Mutating an antibody Fv against an OmpH family protein

The starting design was an antibody Fv modelled against helices of an OmpH family outer membrane protein from Sphingomonadales.

Target: MTMLFKTVTAALLLGAAAVPAVAQQLAPPVIVIVDMDRVVNESAAGKQAGTDLQAKAQQLATRRTTLAGQLQTEAQAIGQGQQAKTLVGPALDQRVKAFQDKEAAANAELQRGQEDLGRSRQYVIQQISTAADPIITQVMRERGASIALQKGATLQHTASLEVTNDVIGRLNTSLPKVSITPPAAPAAAAPRN

Starting design: VH: EVQLVQSGAEVKKPGSSVKVSCKASGYTFNTYSISWVRQAPGQGLEWMGVIIPIFNTKNYAQKFQGRVTITADESTSTAYMELSSLRSEDTAVYYCARVLNWLSGIFDYWGQGTLVTVSS VL: NFMLTQPHSVSESPGKTVTISCTRSSGSIGSSPVQWYQQRPGSAPTTVIYENSNRPSGVPDRFSGSIDSSSNSASLTISGLKTEDEADYYCQSYLLFKGIVVFGGGTKLTVL

Predicted starting complex, target first:
Amino acid sequence: MTMLFKTVTAALLLGAAAVPAVAQQLAPPVIVIVDMDRVVNESAAGKQAGTDLQAKAQQLATRRTTLAGQLQTEAQAIGQGQQAKTLVGPALDQRVKAFQDKEAAANAELQRGQEDLGRSRQYVIQQISTAADPIITQVMRERGASIALQKGATLQHTASLEVTNDVIGRLNTSLPKVSITPPAAPAAAAPRN
Amino acid sequence: EVQLVQSGAEVKKPGSSVKVSCKASGYTFNTYSISWVRQAPGQGLEWMGVIIPIFNTKNYAQKFQGRVTITADESTSTAYMELSSLRSEDTAVYYCARVLNWLSGIFDYWGQGTLVTVSS
Amino acid sequence: NFMLTQPHSVSESPGKTVTISCTRSSGSIGSSPVQWYQQRPGSAPTTVIYENSNRPSGVPDRFSGSIDSSSNSASLTISGLKTEDEADYYCQSYLLFKGIVVFGGGTKLTVL
């Protein structure tokens, strides 16, 4: 009795097994365009951060002027001593070496300041991009979009596809300001016993 | 008063060299850098290089590396720019300029310019 | 390295205000100080602005300079425009490590 049922079951399985494998065609895509450069530069947070970054850049420029003035004064002292023949031989060599060391230190300080400014700029972009991600997703849902493209990834697009102003408007509500100061490196965790 | 007075205009043949002088007055010559800038007819300003006379330190724009030599004579307070292997496109007004401060590319005083014409 | 882009020409009437832009192609405009030079026809350039906004002694206070991080540009503004202001204007910057200087292409200012 059990063997006859196995044979009949095998015949029925041939008719049923083909149905679930058919893949549907993808729905036509609905595309929106976001200009992330505008989101960063034209949002309230972007404008506020731009002002703060400009102030930081001006402080660096002022510091450079101060250091340059100090080196100029020392160069003049060395040059006047050479010209008057009051600074010669090993004393001159010592003074020139000390000047070169001061110049190297000034360059290193200014380079660190320029790098800090670059880190601050990247931190601003990171904060704005992170806040914009869920906003873009919500705009996509509301518009029925299947993909959002960065404007720079396109050669041309129609204006009706661009949702940049909508993203900026929502971002101004959810993230009206950002910090230009990246968080400090995390402190080393103490071992636990 | 700070002044930079340059040598007179020159006419040169292709393949030759030119040496332009820049005599400085009104300050301690060897404590400021001197830069050289040229301007082709109807064109913009183009930086060529710099000398720091006190240390005889020089830096040249990559475009002119190998063709330009910038020197200084502290005893006459004069900087020199020599450009070799001249071509017709080297026809320009050549300026010297004093650098305002150390660590800067800021020019506070300019020479009157020297026209160099390169023609066959 | 970077480029500095200026409009080829600008014009404005006496007594009015003109602004000349200078846009940096890569890196921040605030990374290095910006200078502005005035060059009248047949003359050597002279400095009208240094370190973004400072005027040398003898330059009228109607000349002003600024930078703007959001457009990555510097601006020279001349208010109370006079016919003697008709000249070519060059922006200039440099890399913090000495020896590399970059000029903008220049802007011809016409005072009509």

Numbering is sequential along each chain, and antibody residues are marked heavy or light. Heavy Trp102 in CDR-H3 lay against target Leu71, Ala75 and Phe99 and hydrogen-bonded to Gln72 and Glu103. CDR-H1 met target Gln72 and Gln76, while CDR-H2 covered Ile78, Val96 and Phe99. The light chain rested around target Arg64, Asn107 and Gln111. All structures and binding effects here were computed, not measured.

1. Heavy L103S/S104D replaced a leucine that touched target Leu71 and a serine with no steady partner. Predicted affinity was lower than for the starting design, and the mutant could not be placed reliably. Losing hydrophobic contact may have hurt, as might adding an acid near target Glu103.

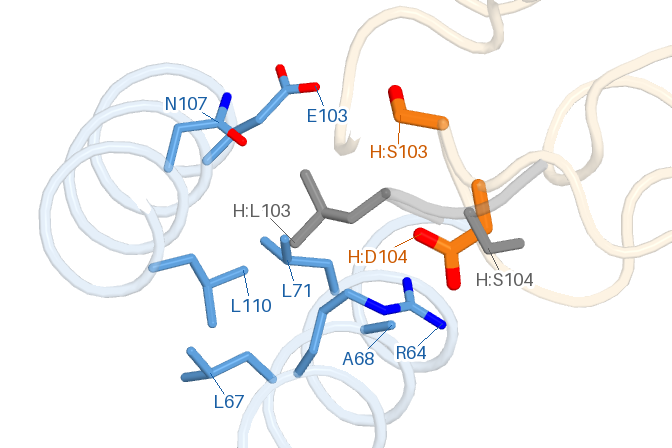
Heavy L103S/S104D overlaid on the earlier pose near target Leu71 and Glu103, with old side chains gray, new ones orange and target residues blue. Dashes in these pictures mark polar contacts in a single prediction; some don't hold up in repeat predictions, and the text doesn't count them.

2. In heavy Y32T/light S28E, the original tyrosine had leaned on target Gln72 and hydrogen-bonded to Gln76, and the serine had grazed Arg121. The result was a predicted loss, with no dependable pose. Threonine may have been too short to stand in for the ring, though neither mutation was tested alone.

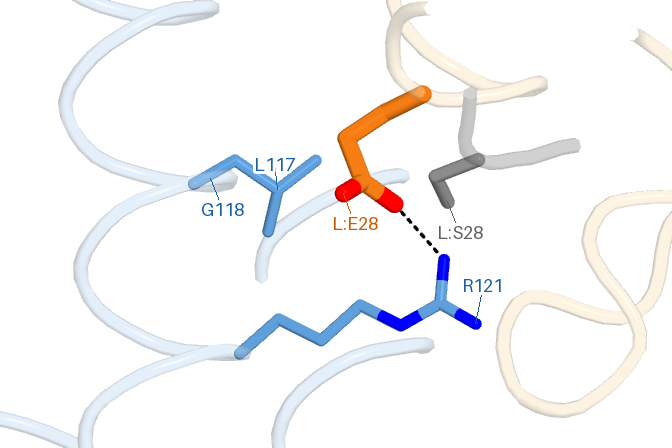
Light S28E with target Leu117, Gly118 and Arg121.

3. Heavy W102K/L103G changed both CDR-H3 residues on target Leu71, including the tryptophan that also reached Ala75 and Phe99. The pair was expected to reduce affinity. No convincing complex emerged, probably because lysine and glycine could not cover that hydrophobic patch.

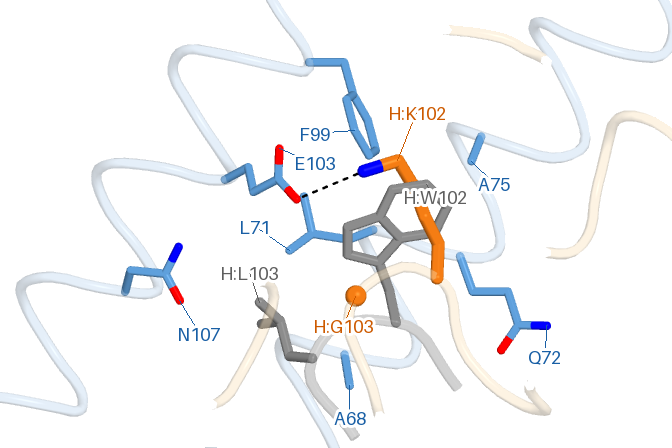
Heavy W102K/L103G with target Leu71, Ala75, Phe99 and Glu103.

4. Heavy T28H/N30H altered a threonine that brushed target Gln80 and Gln83 and an asparagine that skimmed Gly79 and Gln82. Predicted affinity fell, and the pose was uncertain. Such faint original contacts do little to explain the loss.

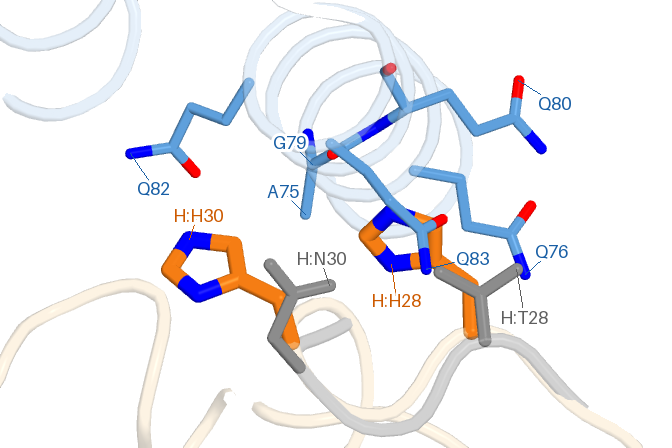
Heavy T28H/N30H overlaid on the earlier pose, with target Gly79, Gln80, Gln82 and Gln83.

5. Heavy F55M/light S28W exchanged the phenylalanine on target Val96 and Phe99, along with the serine at the edge of Arg121. This gave a predicted loss and no trustworthy placement. Methionine may have fitted the patch less well than a flat ring, or tryptophan may have crowded the interface's rim.

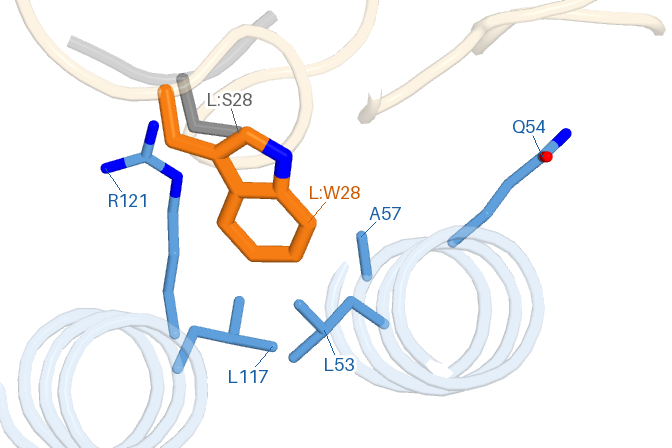
Light S28W with target Leu53, Ala57, Leu117 and Arg121.

6. Light S31H/E51H replaced a serine in marginal contact with target Gln114 and a glutamate hydrogen-bonded to Thr65. Affinity was predicted to be lower, and the binding geometry was unresolved. Giving up the glutamate's hydrogen bond is one possible cause.

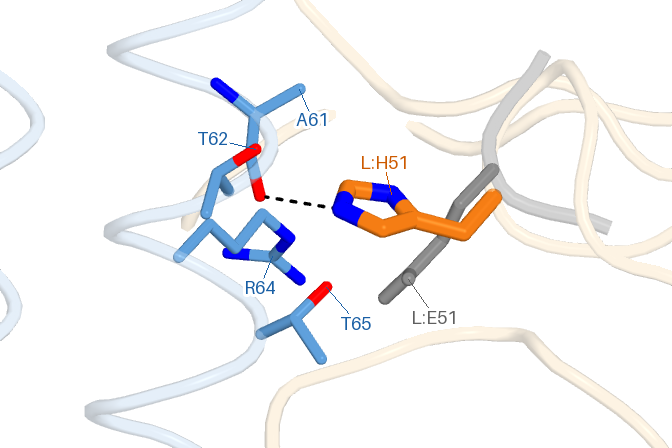
Light E51H with target Arg64 and Thr65.

7. Heavy Y32F removed the hydroxyl from the tyrosine that met target Gln72 and Gln76. Predicted affinity was essentially unchanged, so the starting design remained the best design so far. Phenylalanine packed against both glutamines without the hydrogen bond, suggesting that the ring mattered more than the hydroxyl.

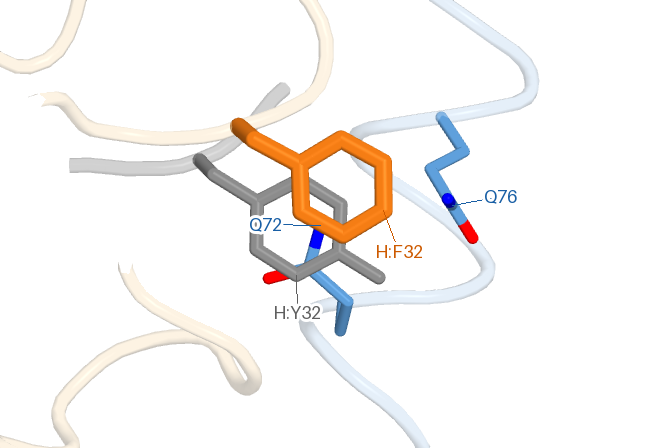
Heavy Y32F with target Gln72 and Gln76.

8. Heavy N101F/L103S changed the asparagine resting on target Ala68 and the leucine on Leu71. A predicted loss followed, without a reliable pose. Every mutant lacking heavy Leu103 had now fared worse, which hints that it was useful, although a second mutation always accompanied its removal.

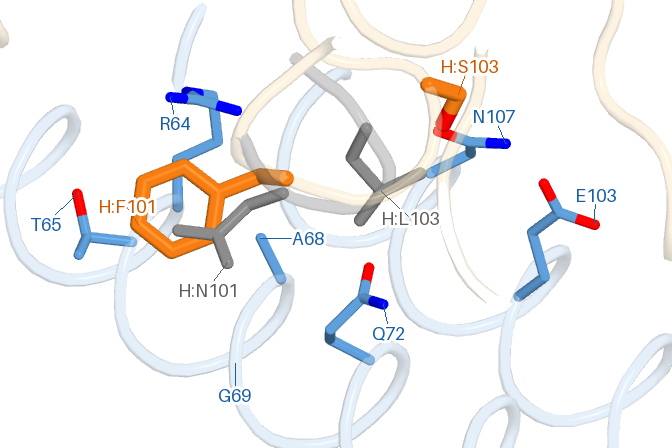
Heavy N101F/L103S overlaid on the earlier pose, with target Arg64, Ala68 and Gln72.

9. Light G30E put an acidic side chain where glycine had made no consistent contact. Predicted affinity was higher, and this became the best design so far. The glutamate formed a salt bridge with target Arg121 and lay against Ala57 and Leu117. These additions apparently outweighed a lost contact between light Leu96 and target Leu110.

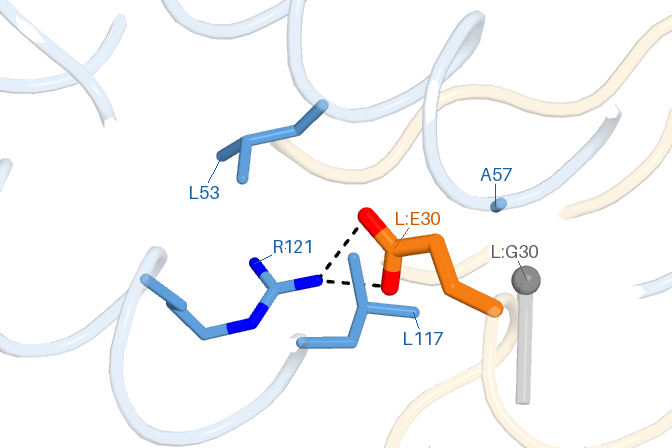
Light G30E with target Ala57, Leu117 and Arg121.

10. Light E30I swapped that glutamate, with its contacts to target Ala57, Leu117 and Arg121, for isoleucine. The swap was expected to reduce affinity and left the pose in doubt. Isoleucine offers hydrophobic surface but cannot pair with arginine, so the charge was probably what had helped.

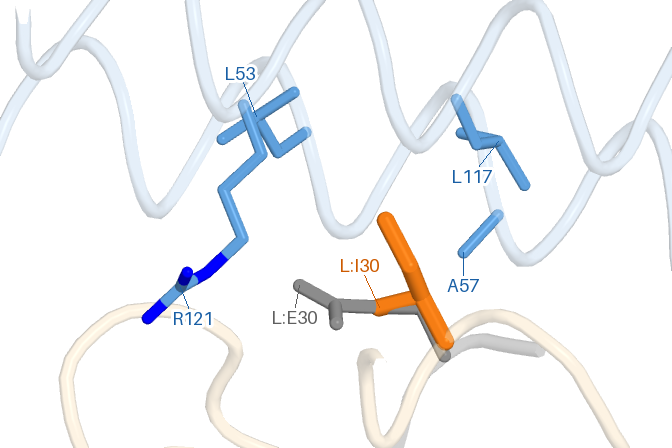
Light E30I with target Ala57, Leu117 and Arg121.

11. Heavy T31L, made with light Glu30 retained, replaced a threonine that touched target Ala75 and Gln76 and hydrogen-bonded through its backbone to Gln72. Predicted affinity dropped, and no clear binding mode was found. Leucine was perhaps too large for a position so close to the helix.

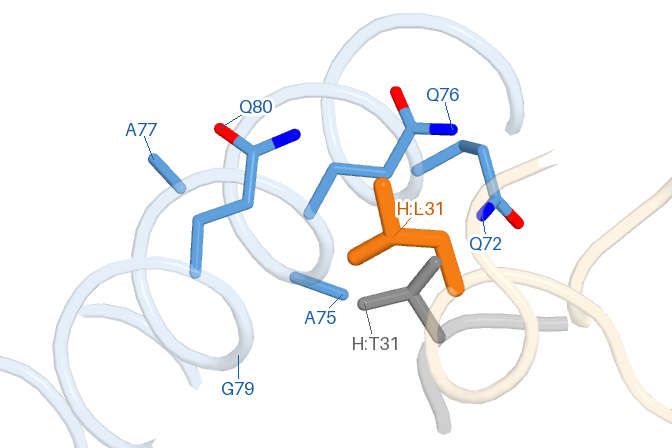
Heavy T31L overlaid on the earlier pose, with target Gln72, Ala75 and Gln76.

12. Heavy T31S/I54L changed the same threonine together with the isoleucine on target Ile78. This was a predicted gain, and both mutations joined light G30E in the best design so far. Heavy Ser31 kept the backbone bond to target Gln72 and added hydrogen bonds to Gln76 and the Ala75 backbone. Heavy Leu54 reached target Ala75 and Phe99 as well as Ile78. Nearby, heavy Thr28 settled onto target Gly79 and Gln80, and heavy Asn30 bonded to Gln82, while heavy Tyr32 lost its bond to Gln76 and light Leu96 left Arg64. Closer seating of CDR-H1, broader packing by CDR-H2, or both could explain the gain.

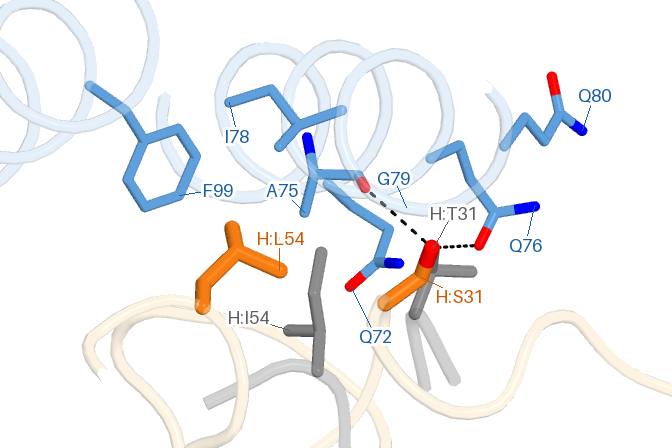
Heavy T31S/I54L with target Gln72, Ala75, Gln76, Ile78 and Phe99.

13. Heavy Y32F was tried in this new background, where the tyrosine simply rested on target Gln72. Predicted affinity stayed about level, and the mutation was not kept. The ring contacted target Gln72 and Gln76, again suggesting a dispensable hydroxyl. A backbone hydrogen bond from light Glu30 to target Gln114 disappeared at no evident cost.

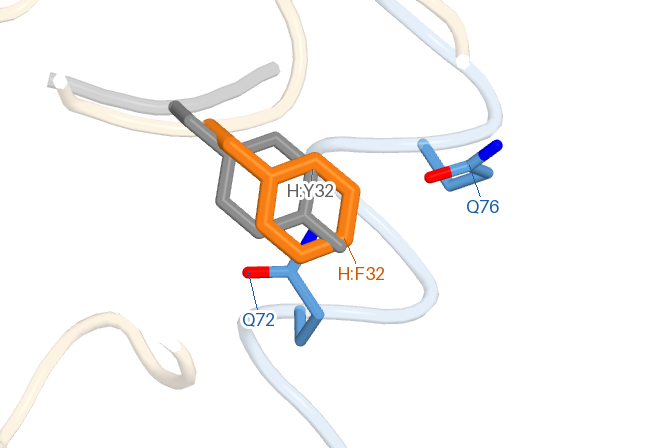
Heavy Y32F beside target Gln72 and Gln76.

14. Heavy Y32L put an aliphatic side chain in place of the ring on target Gln72. Predicted affinity was lower. Leucine still touched that glutamine, but heavy Ser31 lost its hydrogen bonds to target Gln72 and Ala75, merely packing against the latter. The bond from light Glu30 to target Gln114 went too. An aromatic ring may therefore help hold the neighbouring serine in position.

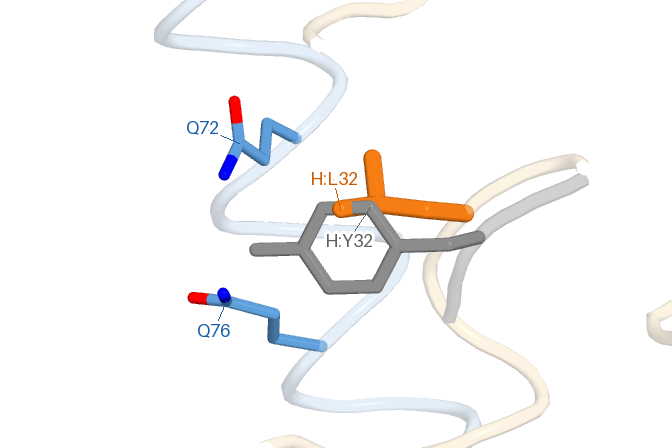
Heavy Y32L with target Gln72 and Gln76.

15. Heavy S31L/N101F replaced the serine bonded to target Gln72, Ala75 and Gln76 and the asparagine on Ala68. The predicted loss was large, and the Fv had no credible placement. Leucine at heavy position 31 had already been unfavorable alone, so crowding and lost hydrogen bonding there seem likely, though phenylalanine may have contributed.

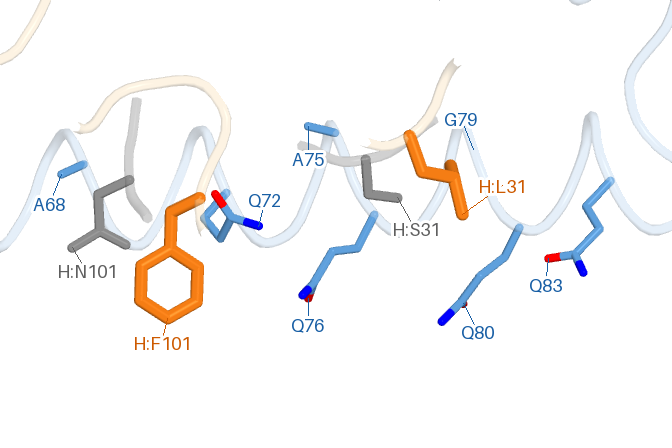
Heavy S31L/N101F with target Ala68, Gln72, Ala75 and Gln76.

16. Heavy L100G/G105R changed a leucine that only grazed target Gln72 and a glycine with no stable contact. The pair was expected to enhance affinity and was kept. Heavy Arg105 made a salt bridge with target Glu103, while heavy Gly100 stayed marginal. Heavy Leu103 gained a backbone hydrogen bond to target Arg64, and light Leu96 met Asn107 and Gln111. Light Glu30 lost its contacts with target Gln114 and Leu117, and light Ser69 its bond to Arg121. The new charge pair is a plausible cause, but the glycine may also have let the loop adjust.

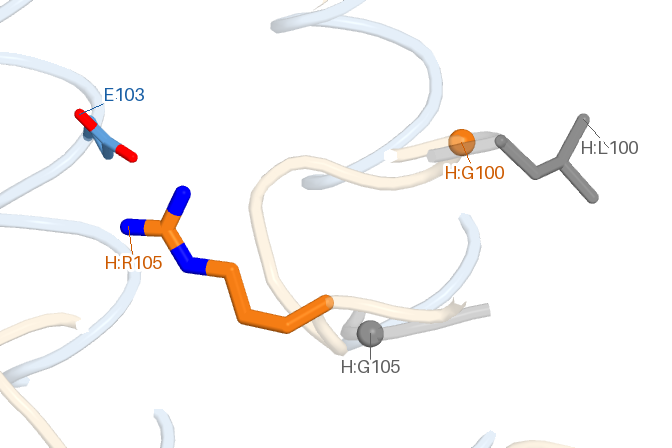
Heavy L100G/G105R with target Glu103.

The best design overall was mutant 16, carrying heavy T31S/I54L/L100G/G105R and light G30E. Its predicted affinity was far higher than that of the starting design, and its interface was modelled with confidence.

Final design: VH: EVQLVQSGAEVKKPGSSVKVSCKASGYTFNSYSISWVRQAPGQGLEWMGVIIPLFNTKNYAQKFQGRVTITADESTSTAYMELSSLRSEDTAVYYCARVGNWLSRIFDYWGQGTLVTVSS VL: NFMLTQPHSVSESPGKTVTISCTRSSGSIESSPVQWYQQRPGSAPTTVIYENSNRPSGVPDRFSGSIDSSSNSASLTISGLKTEDEADYYCQSYLLFKGIVVFGGGTKLTVL

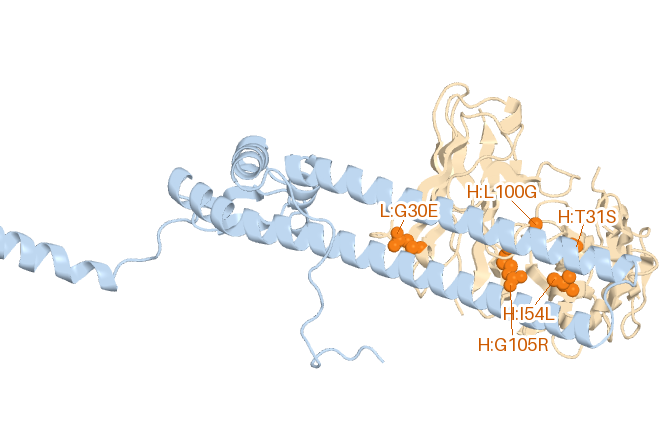
The final complex, with the target pale blue, the Fv pale orange and side chains that differ from the start as orange spheres.

Against this target, the predictions favor a hydrophobic centre bordered by hydrogen bonds and complementary charges. Heavy Trp102, Leu103, Leu54 and Phe55 cover the surface formed by target Leu71, Ala75, Ile78, Val96 and Phe99. Along the target's glutamine-rich stretch, the preference is for a small hydroxyl-bearing residue at heavy 31 and an aromatic ring at heavy 32, with heavy Thr28 and Asn30 adding hydrogen bonds. An acid at light 30 suits target Arg121, the only predicted gain traced to a single mutation. Arginine at heavy 105, tested only with glycine at heavy 100, complements target Glu103. The predictions argue against leucine at heavy 31 or 32 and isoleucine at light 30. Less firmly, since those mutations came in pairs, they also disfavor small or polar replacements at heavy 102 and 103 and phenylalanine at heavy 101.